# Side-chain swaps in a minibinder against a YheU family protein

The target is a bacterial YheU family protein: MIIPWDMLEPDTLKQLIEEFVSRDGTDNGYDESMESKVEKISHQLKTGDLIVVFDPIMDSSNIISKQQAEEIYNNS

The starting binder has 81 residues: HEEVFQTFKRRVFESIVKNLGFKSVPPFREWFDRQMELMKPEILRIIAEGKAQGKTDEEIIYTLKKNPLRIQMKAARDASN

Computed backbone of the complex, before any changes:
Amino acid sequence: MIIPWDMLEPDTLKQLIEEFVSRDGTDNGYDESMESKVEKISHQLKTGDLIVVFDPIMDSSNIISKQQAEEIYNNS
Amino acid sequence: HEEVFQTFKRRVFESIVKNLGFKSVPPFREWFDRQMELMKPEILRIIAEGKAQGKTDEEIIYTLKKNPLRIQMKAARDASN
């Protein structure tokens, strides 16, 4: 289920973004700080390119792209 | 069918606020209630299909929990038409 990212506490949102960065493996080898990565993901949330979703089966949240969301809709 | 919908809605809301920190819960509750009203026609259709197949209320709620994103996206697309 889509969650309004802008209603989340800053610390909650930051934790979700950090988990996404860690799982996505977007380390490009330039020693980019975690804060710089978090800012990039925050921008993509603002543009709608990324969305926060909650899984009520797993009781967990993650970040997915709008393309992944559309694939879920089209394949369900 | 209304009871199954309200049970699903309540359980999902409680799970979200238990697992996520919100700046303020009342604005999120209002947003959540609007999403559930938009989703309600499709949710009621799934409930009716499940009951026709002899499924229990718990089996139907599990089905609803598997794909809430699909239901929400369908509702948003239908509202745009």
């Amino acid at each position: 289920m889509i969650i309004p990212w802008d209603m989340l506490e800053p610390d909650t949102l930051k934790q979700l973004i950090e988990e996404f960065v860690s799982r996505d493996g977007t380390d490009n080898g330039y020693d980019e700080s975690m804060e710089s990565k978090v800012e990039k993901i925050s921008h993509q949330l603002k543009t709608g390119d990324l969305i926060v979703v909650f899984d009520p089966i797993m009781d967990s949240s993650n970040i997915i792209s709008k393309q992944q969301a559309e694939e879920i809709y089209n394949n369900s | 069918h209304e009871e199954v919908f309200q049970t699903f809605k309540r359980r999902v809301f409680e799970s979200i606020v238990k697992n996520l920190g919100f700046k303020s819960v009342p604005p999120f509750r209002e947003w959540f209630d609007r999403q559930m009203e938009l989703m309600k026609p499709e949710i009621l259709r799934i409930i009716a299909e499940g009951k026709a197949q002899g499924k229990t209320d718990e089996e139907i709620i599990y089905t609803l929990k598997k794909n809430p994103l699909r239901i929400q996206m369908k509702a948003a697309r239908d509202a745009s038409n």

The site has three main parts. The target's N-terminal stretch, from Met1 to Thr12, meets all three binder helices and the loop after the first. Target Phe54, Pro56, Ile57 and Asp59 face the first and third helices, and the target's C-terminal helix, around Tyr73, lies against the third.

All structures and binding outcomes here come from computation, not from measurement. Each variant is built on the best design so far, called the reference, and compared with it.

## p.Phe22Met, p.Phe32Leu, p.Gln35Lys and p.Tyr62His

Q: Binder Phe22 touches target Ile3, Met7 and Leu8, binder Phe32 and Gln35 touch target Met1, and binder Tyr62 meets target Ile57. Are these swaps predicted to improve binding, or to be a liability?

A: They are a predicted liability. Met22 loses target Ile3, Lys35 only grazes target Met1, and binder Leu69 leaves target Val53. Leu32 and His62 keep their partners. Thinner packing may be responsible, but no single swap can be blamed.

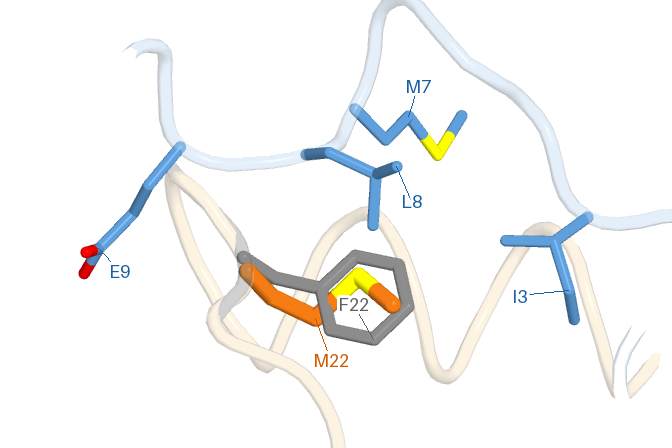
The p.Phe22Met swap beside target Ile3, Met7 and Leu8, with the old side chain gray, the new one orange and target residues blue. Only one of the repeated predictions is pictured each time, with dashes for its possible hydrogen bonds; some don't hold up in repeat predictions, and the text doesn't count them.

## p.Phe32Leu

Q: Phe32, in the binder's second helix, rests on target Met1. Does p.Phe32Leu alone strengthen or weaken the modelled complex?

A: It does neither. Leucine still reaches target Met1, which trades binder Gln35 for Gln72 as a neighbour. An aromatic ring seems unnecessary here.

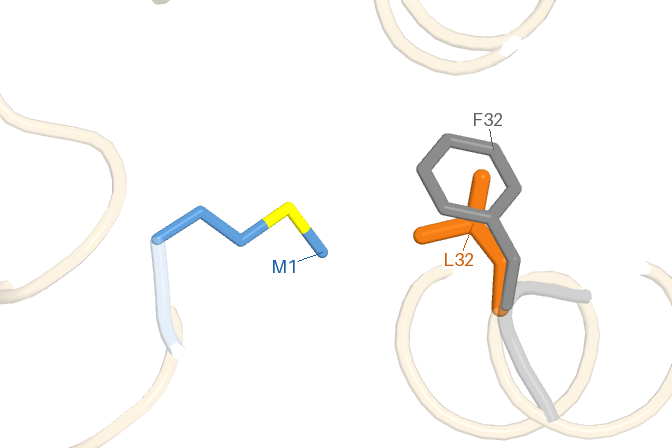
The p.Phe32Leu swap beside target Met1.

## p.Lys66Tyr

Q: Lys66, in the binder's third helix, only brushes target Ile57. How does p.Lys66Tyr compare with the reference?

A: It probably matches the reference. The ring makes equally little contact, so its bulk apparently goes unused.

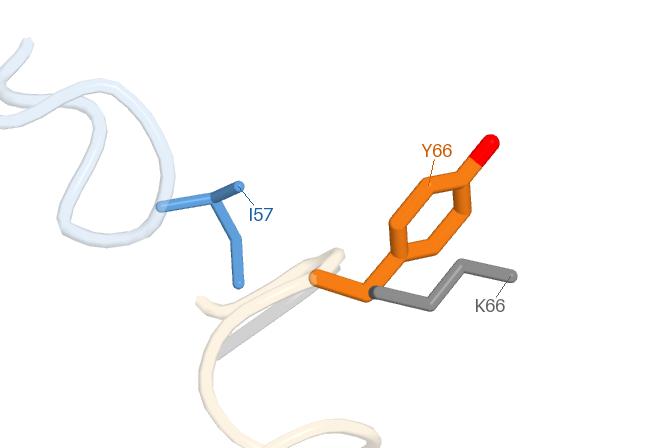
The p.Lys66Tyr swap near target Ile57.

## p.Lys66Met

Q: Would p.Lys66Met, replacing the same lysine at the fringe of target Ile57, be expected to mature affinity?

A: No, predicted affinity stays flat. Methionine does settle against that isoleucine, but the contact may be too peripheral to matter.

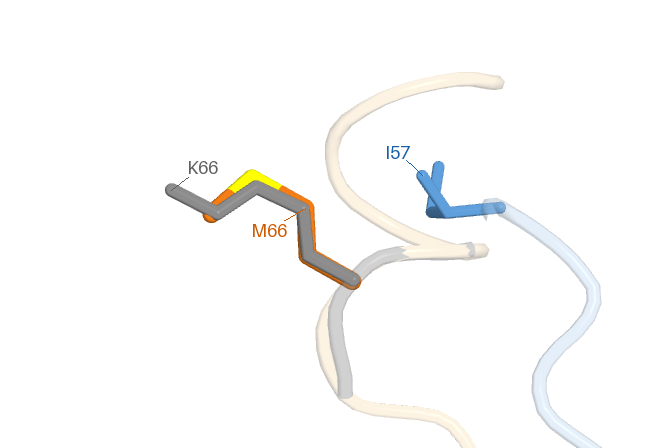
The p.Lys66Met swap near target Ile57.

## p.Lys65Leu

Q: Binder Lys65, also in the third helix, lies against target Pro56 and Ile57. Say we introduce p.Lys65Leu: gain, loss, or no real change in predicted binding?

A: No real change. Leucine keeps both contacts, suggesting that lysine's carbon chain does the work here. Elsewhere, binder Gly21 loses its hydrogen bond to target Thr12.

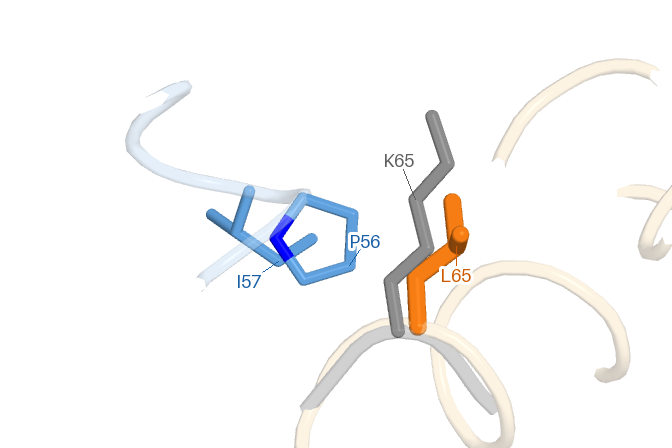
The p.Lys65Leu swap with target Pro56 and Ile57.

## p.Asn19Tyr, p.Leu20Trp, p.Phe22His and p.Met36Ile

Q: Binder Asn19 touches target Phe54 and Asp59, binder Leu20 and Phe22 share target Ile3 and Leu8, and binder Met36 meets target Met1. Could these swaps give a tighter predicted hold?

A: No, the predicted hold is far looser. Tyr19 adds target Ser60 and Trp20 trades target Ile3 for Thr12, while His22 and Ile36 make little contact. Binder Gly21 loses its hydrogen bonds to target Glu9 and Thr12, so the combination may unseat the loop.

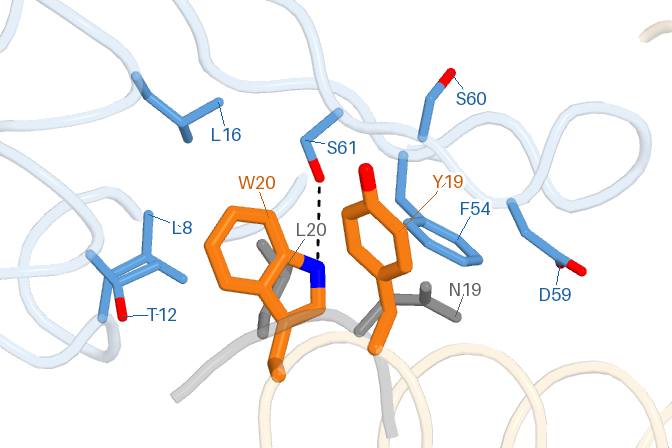
The p.Leu20Trp and p.Asn19Tyr swaps among target Leu8, Thr12, Phe54, Asp59 and Ser60.

## p.Arg70Lys

Q: Arg70, in the binder's third helix, leans on target Tyr73 and Ser76. Does p.Arg70Lys improve predicted binding, or is it a liability?

A: Neither; it is computed to be neutral. Lysine keeps the charge and both contacts, and adds a hydrogen bond to the backbone of target Ser76. A bond to a chain end, which is often mobile, may be worth little.

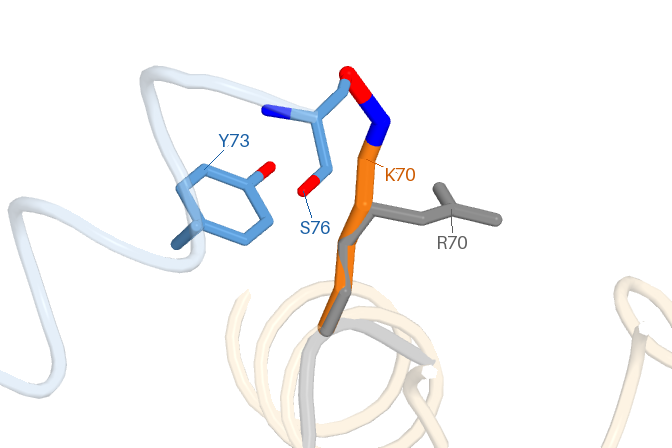
The p.Arg70Lys swap with target Tyr73 and Ser76.

## p.Ser15Ala

Q: Ser15, in the binder's first helix, sits against target Phe54. Does p.Ser15Ala strengthen or weaken the modelled complex?

A: It does neither. Alanine touches the same ring, so the hydroxyl appears dispensable in this design.

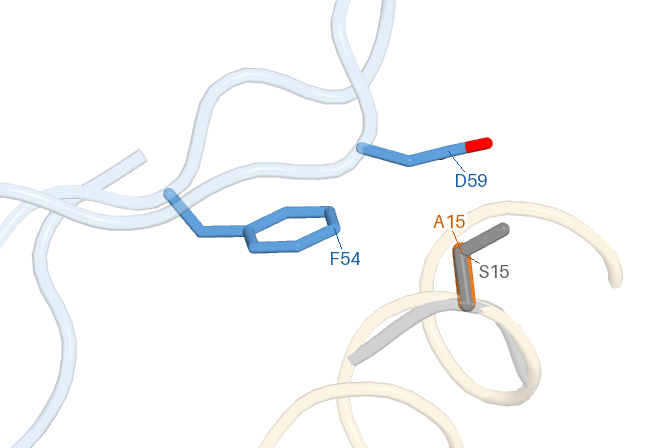
The p.Ser15Ala swap with target Phe54 and Asp59.

## p.Tyr62Ile

Q: Tyr62, in the binder's third helix, contacts target Ile57. How does p.Tyr62Ile fare against the reference?

A: It probably comes out level. The shorter side chain scarcely reaches target Ile57, which suggests that this contact contributes little.

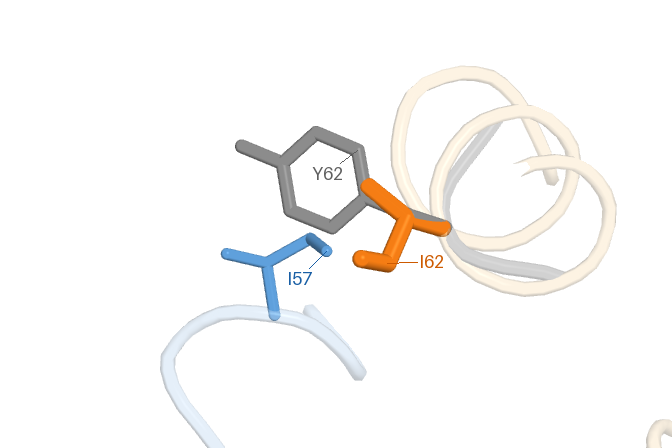
The p.Tyr62Ile swap near target Ile57.

## p.Pro68Leu

Q: Pro68, within the binder's third helix, touches target Met1 and Pro56. Would p.Pro68Leu be expected to mature affinity?

A: Yes, it matures predicted affinity, and this variant becomes the reference. Leucine keeps both partners. Binder Trp31 gains target Met1 and binder Leu20 gains target Ser61, while binder Leu69 loses target Val53. Leucine may fill this nonpolar space better, and it restores a backbone NH that could steady the helix.

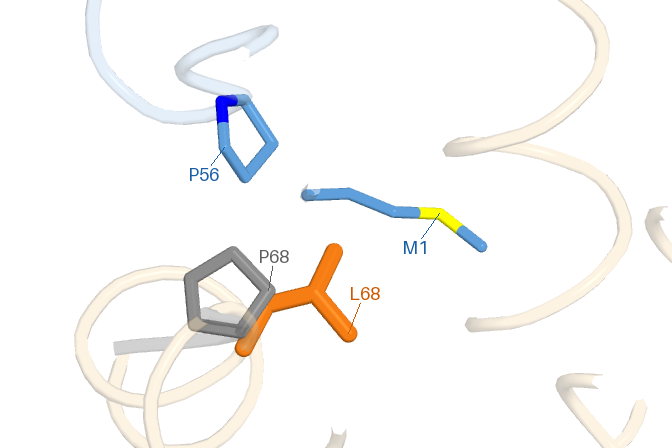
The p.Pro68Leu swap with target Met1 and Pro56.

## p.Pro26Ala

Q: Pro26, in the binder's second helix, has no lasting target contact. Say we introduce p.Pro26Ala: gain, loss, or no real change in predicted binding?

A: No real change. Alanine also stays clear of the target, so removing a proline does not seem helpful in itself.

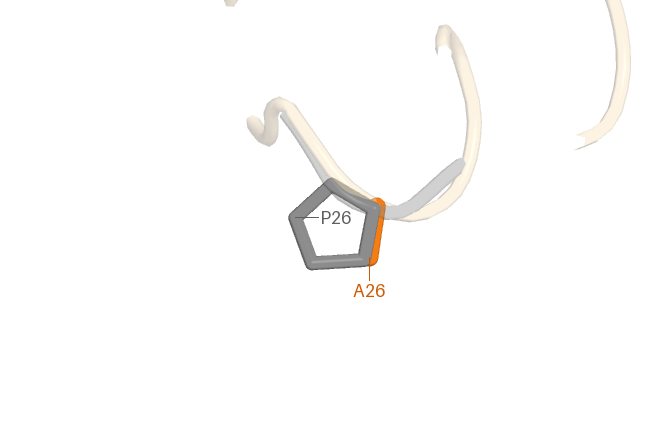
The p.Pro26Ala swap, with no target residue close enough to draw.

## p.Met36Glu

Q: Met36, in the binder's second helix, meets target Met1. Could p.Met36Glu tighten the predicted hold?

A: No, the modelled hold stays similar. Glutamate gives up the contact, while binder Ser15 gains a hydrogen bond to target Asp59. Other binder residues probably cover target Met1 well enough.

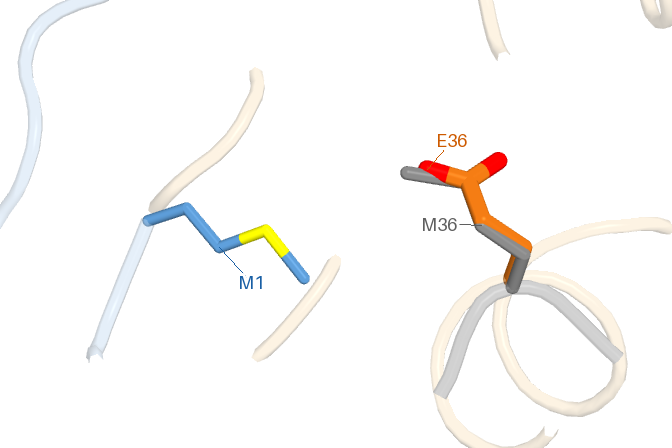
The p.Met36Glu swap near target Met1.

## p.Leu20Arg, p.Phe32Trp, p.Tyr62Phe and p.Arg70Glu

Q: Binder Leu20 now touches target Ile3, Leu8, Thr12 and Ser61. Between them, the other three residues meet target Met1, Ile57, Tyr73 and Ser76. Do these swaps improve predicted binding, or are they a liability?

A: They are a large predicted liability. Arg20 retains only target Ser61, with a hydrogen bond, and binder Ile16 and Phe22 lose target Ile3. The other swapped positions keep their partners, and Glu70 hydrogen-bonds to target Ser76. A charge in the loop's nonpolar patch is a plausible cause, though it is not tested alone.

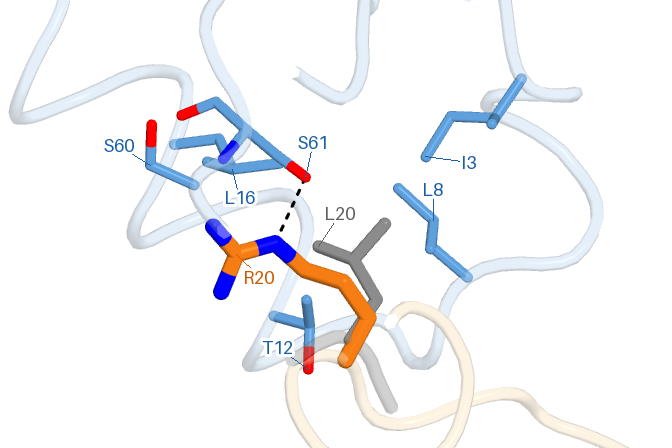
The p.Leu20Arg swap among target Ile3, Leu8, Thr12 and Ser61.

## p.Leu20Ile, p.Lys23Tyr, p.Met36His and p.Gln72Lys

Q: Binder Leu20 fills that same patch, and binder Met36 touches target Met1. Binder Lys23 hydrogen-bonds to the target backbone at Asp6 and Met7, as binder Gln72 does at target Ile2. Do these swaps strengthen or weaken the modelled complex?

A: They are predicted to weaken it greatly. Ile20 touches only target Ile3 and Phe54, while His36 keeps its partner. The hydrogen bonds to target Asp6 and Ile2 disappear, leaving the one to Met7. Together, these losses probably disturb the fit along the target's N-terminal stretch.

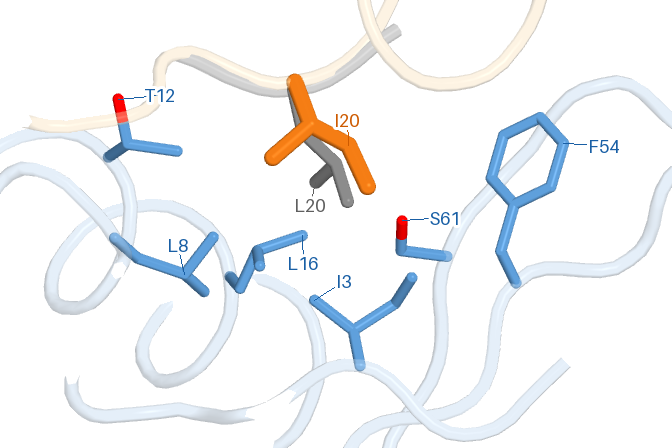
The p.Leu20Ile swap among target Ile3, Leu8, Thr12 and Phe54.

## p.Phe32Met

Q: Binder Phe32 still rests on target Met1. How does p.Phe32Met compare with the reference?

A: It probably matches it. Methionine keeps the contact, although binder Met36 loses target Met1 and binder Leu20 loses target Ser61. As with leucine, another nonpolar side chain seems sufficient.

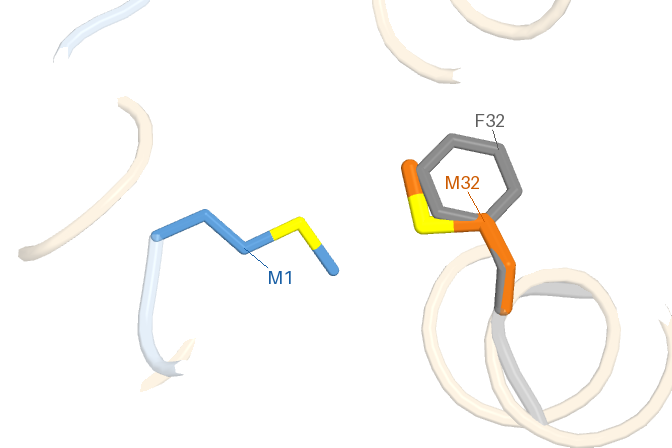
The p.Phe32Met swap beside target Met1.

## p.Phe32Leu, p.Lys65Arg, p.Leu69Ile and p.Met73Phe

Q: Binder Phe32 meets target Met1, and binder Lys65 meets target Pro56 and Ile57. Binder Leu69 touches target Ile2 and Ile72, and binder Met73 touches target Ala69, Glu70 and Tyr73. Would these swaps be expected to mature affinity?

A: No, they sharply erode predicted affinity. Arg65 hydrogen-bonds to the backbone of target Pro56 but loses Ile57, Ile69 loses target Ile2, and Phe73 trades target Glu70 for Ile2. Leu32 keeps its contact and is neutral alone in the starting design, so the altered shape of the third helix's face is the likelier cause.

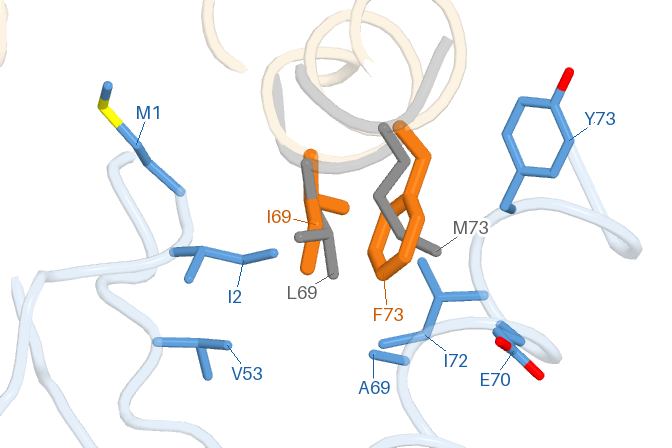
The p.Met73Phe and p.Leu69Ile swaps among target Ile2, Ala69, Glu70, Ile72 and Tyr73.

## p.Lys66Arg

Q: Binder Lys66 just skims target Ile57. Does p.Lys66Arg improve predicted binding, or is it a liability?

A: Neither; the prediction is neutral. Arginine keeps the charge and the glancing contact, consistent with a tolerant edge position.

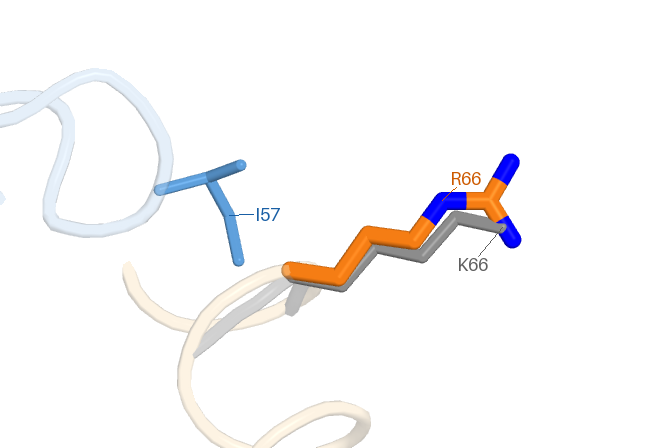
The p.Lys66Arg swap near target Ile57.

## p.Phe22Tyr

Q: Phe22, in the binder's loop, lies on target Ile3, Met7 and Leu8. Say we introduce p.Phe22Tyr: gain, loss, or no real change in predicted binding?

A: A predicted loss. Tyrosine keeps target Met7 and Leu8, but both it and binder Leu20 lose target Ile3. The added hydroxyl may fit poorly on this nonpolar surface and shift the neighbouring leucine.

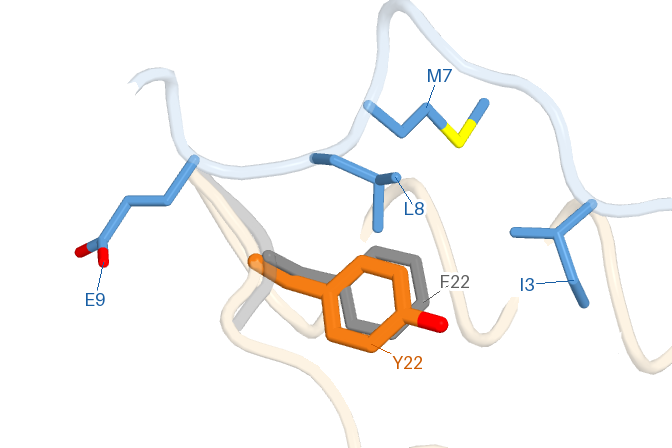
The p.Phe22Tyr swap with target Ile3, Met7, Leu8 and Glu9.

## p.Phe22Leu, p.Glu30Arg, p.Arg34Ala and p.Arg70Pro

Q: Binder Phe22 touches target Ile3, Met7 and Leu8, and binder Arg70 touches target Tyr73 and Ser76. Glu30 and Arg34, in the binder's second helix, have no regular target partner. Do these swaps improve predicted binding, or are they a liability?

A: They improve predicted binding, and all four carry forward. Leu22 only grazes target Met7, Leu8 and Glu9, Pro70 rests on target Ile72 and Ser76, and Arg30 and Ala34 stay off the interface. Binder Phe28 takes over from Ile16 against target Ile3, and binder Ser15 hydrogen-bonds to target Asp59. The contacts do not clearly explain the gain, and no one swap can claim it.

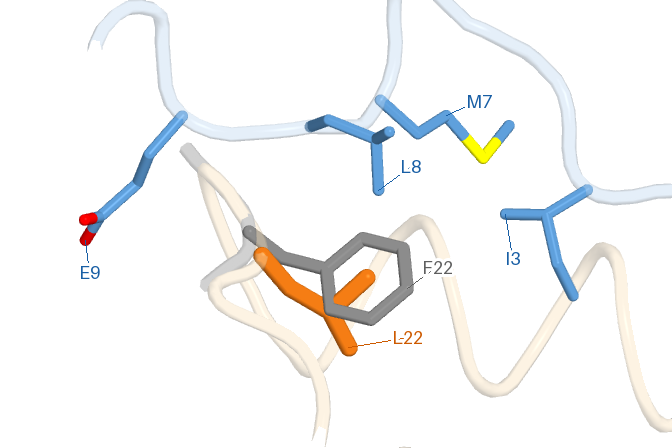
The p.Phe22Leu swap with target Ile3, Met7, Leu8 and Glu9.

## The resulting design

The best design combines p.Pro68Leu with p.Phe22Leu, p.Glu30Arg, p.Arg34Ala and p.Arg70Pro. It is predicted to bind far better than the start, and its interface is modelled with confidence.

Its sequence is: HEEVFQTFKRRVFESIVKNLGLKSVPPFRRWFDAQMELMKPEILRIIAEGKAQGKTDEEIIYTLKKNLLPIQMKAARDASN

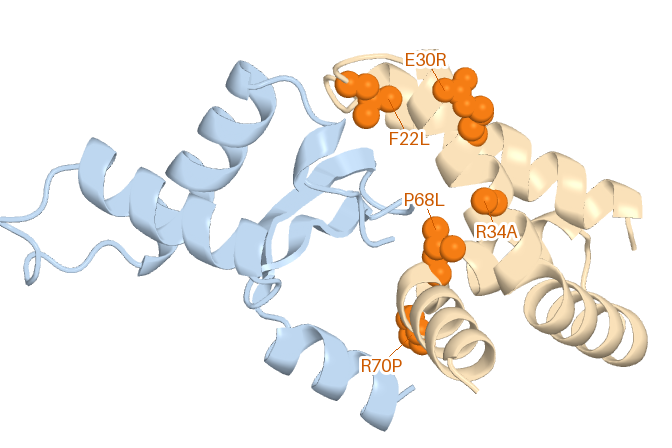
The whole final complex, with the target pale blue, the binder pale orange and side chains that differ from the start as orange spheres.

## What this target wants from a binder

The predictions favor nonpolar cover for the target's N-terminal stretch, supplied by binder Leu20, Phe28, Trp31, Leu68 and Leu69. Leucine at binder position 68, against target Met1 and Pro56, is the only swap that helps on its own. Binder Gly21, Lys23 and Gln72 add hydrogen bonds to the target backbone. Binder Ser15 and Ile16 cover target Phe54, and the long side chains of binder Met73, Lys74 and Arg77 meet target Tyr73.

The predictions allow leucine, methionine or phenylalanine at binder position 32, and are indifferent to the single swaps tried at 15, 26, 36, 62, 65, 66 and 70. An extra contact at the edge does not reliably help.

They disfavor tyrosine at binder position 22, although the best design manages there with a lightly touching leucine. Every combination that replaces binder Leu20 fares far worse, including the one that also replaces Lys23 and Gln72, and so does the one that changes Leu69 and Met73. None of those residues is tested alone, so keeping them is the cautious reading of the predictions.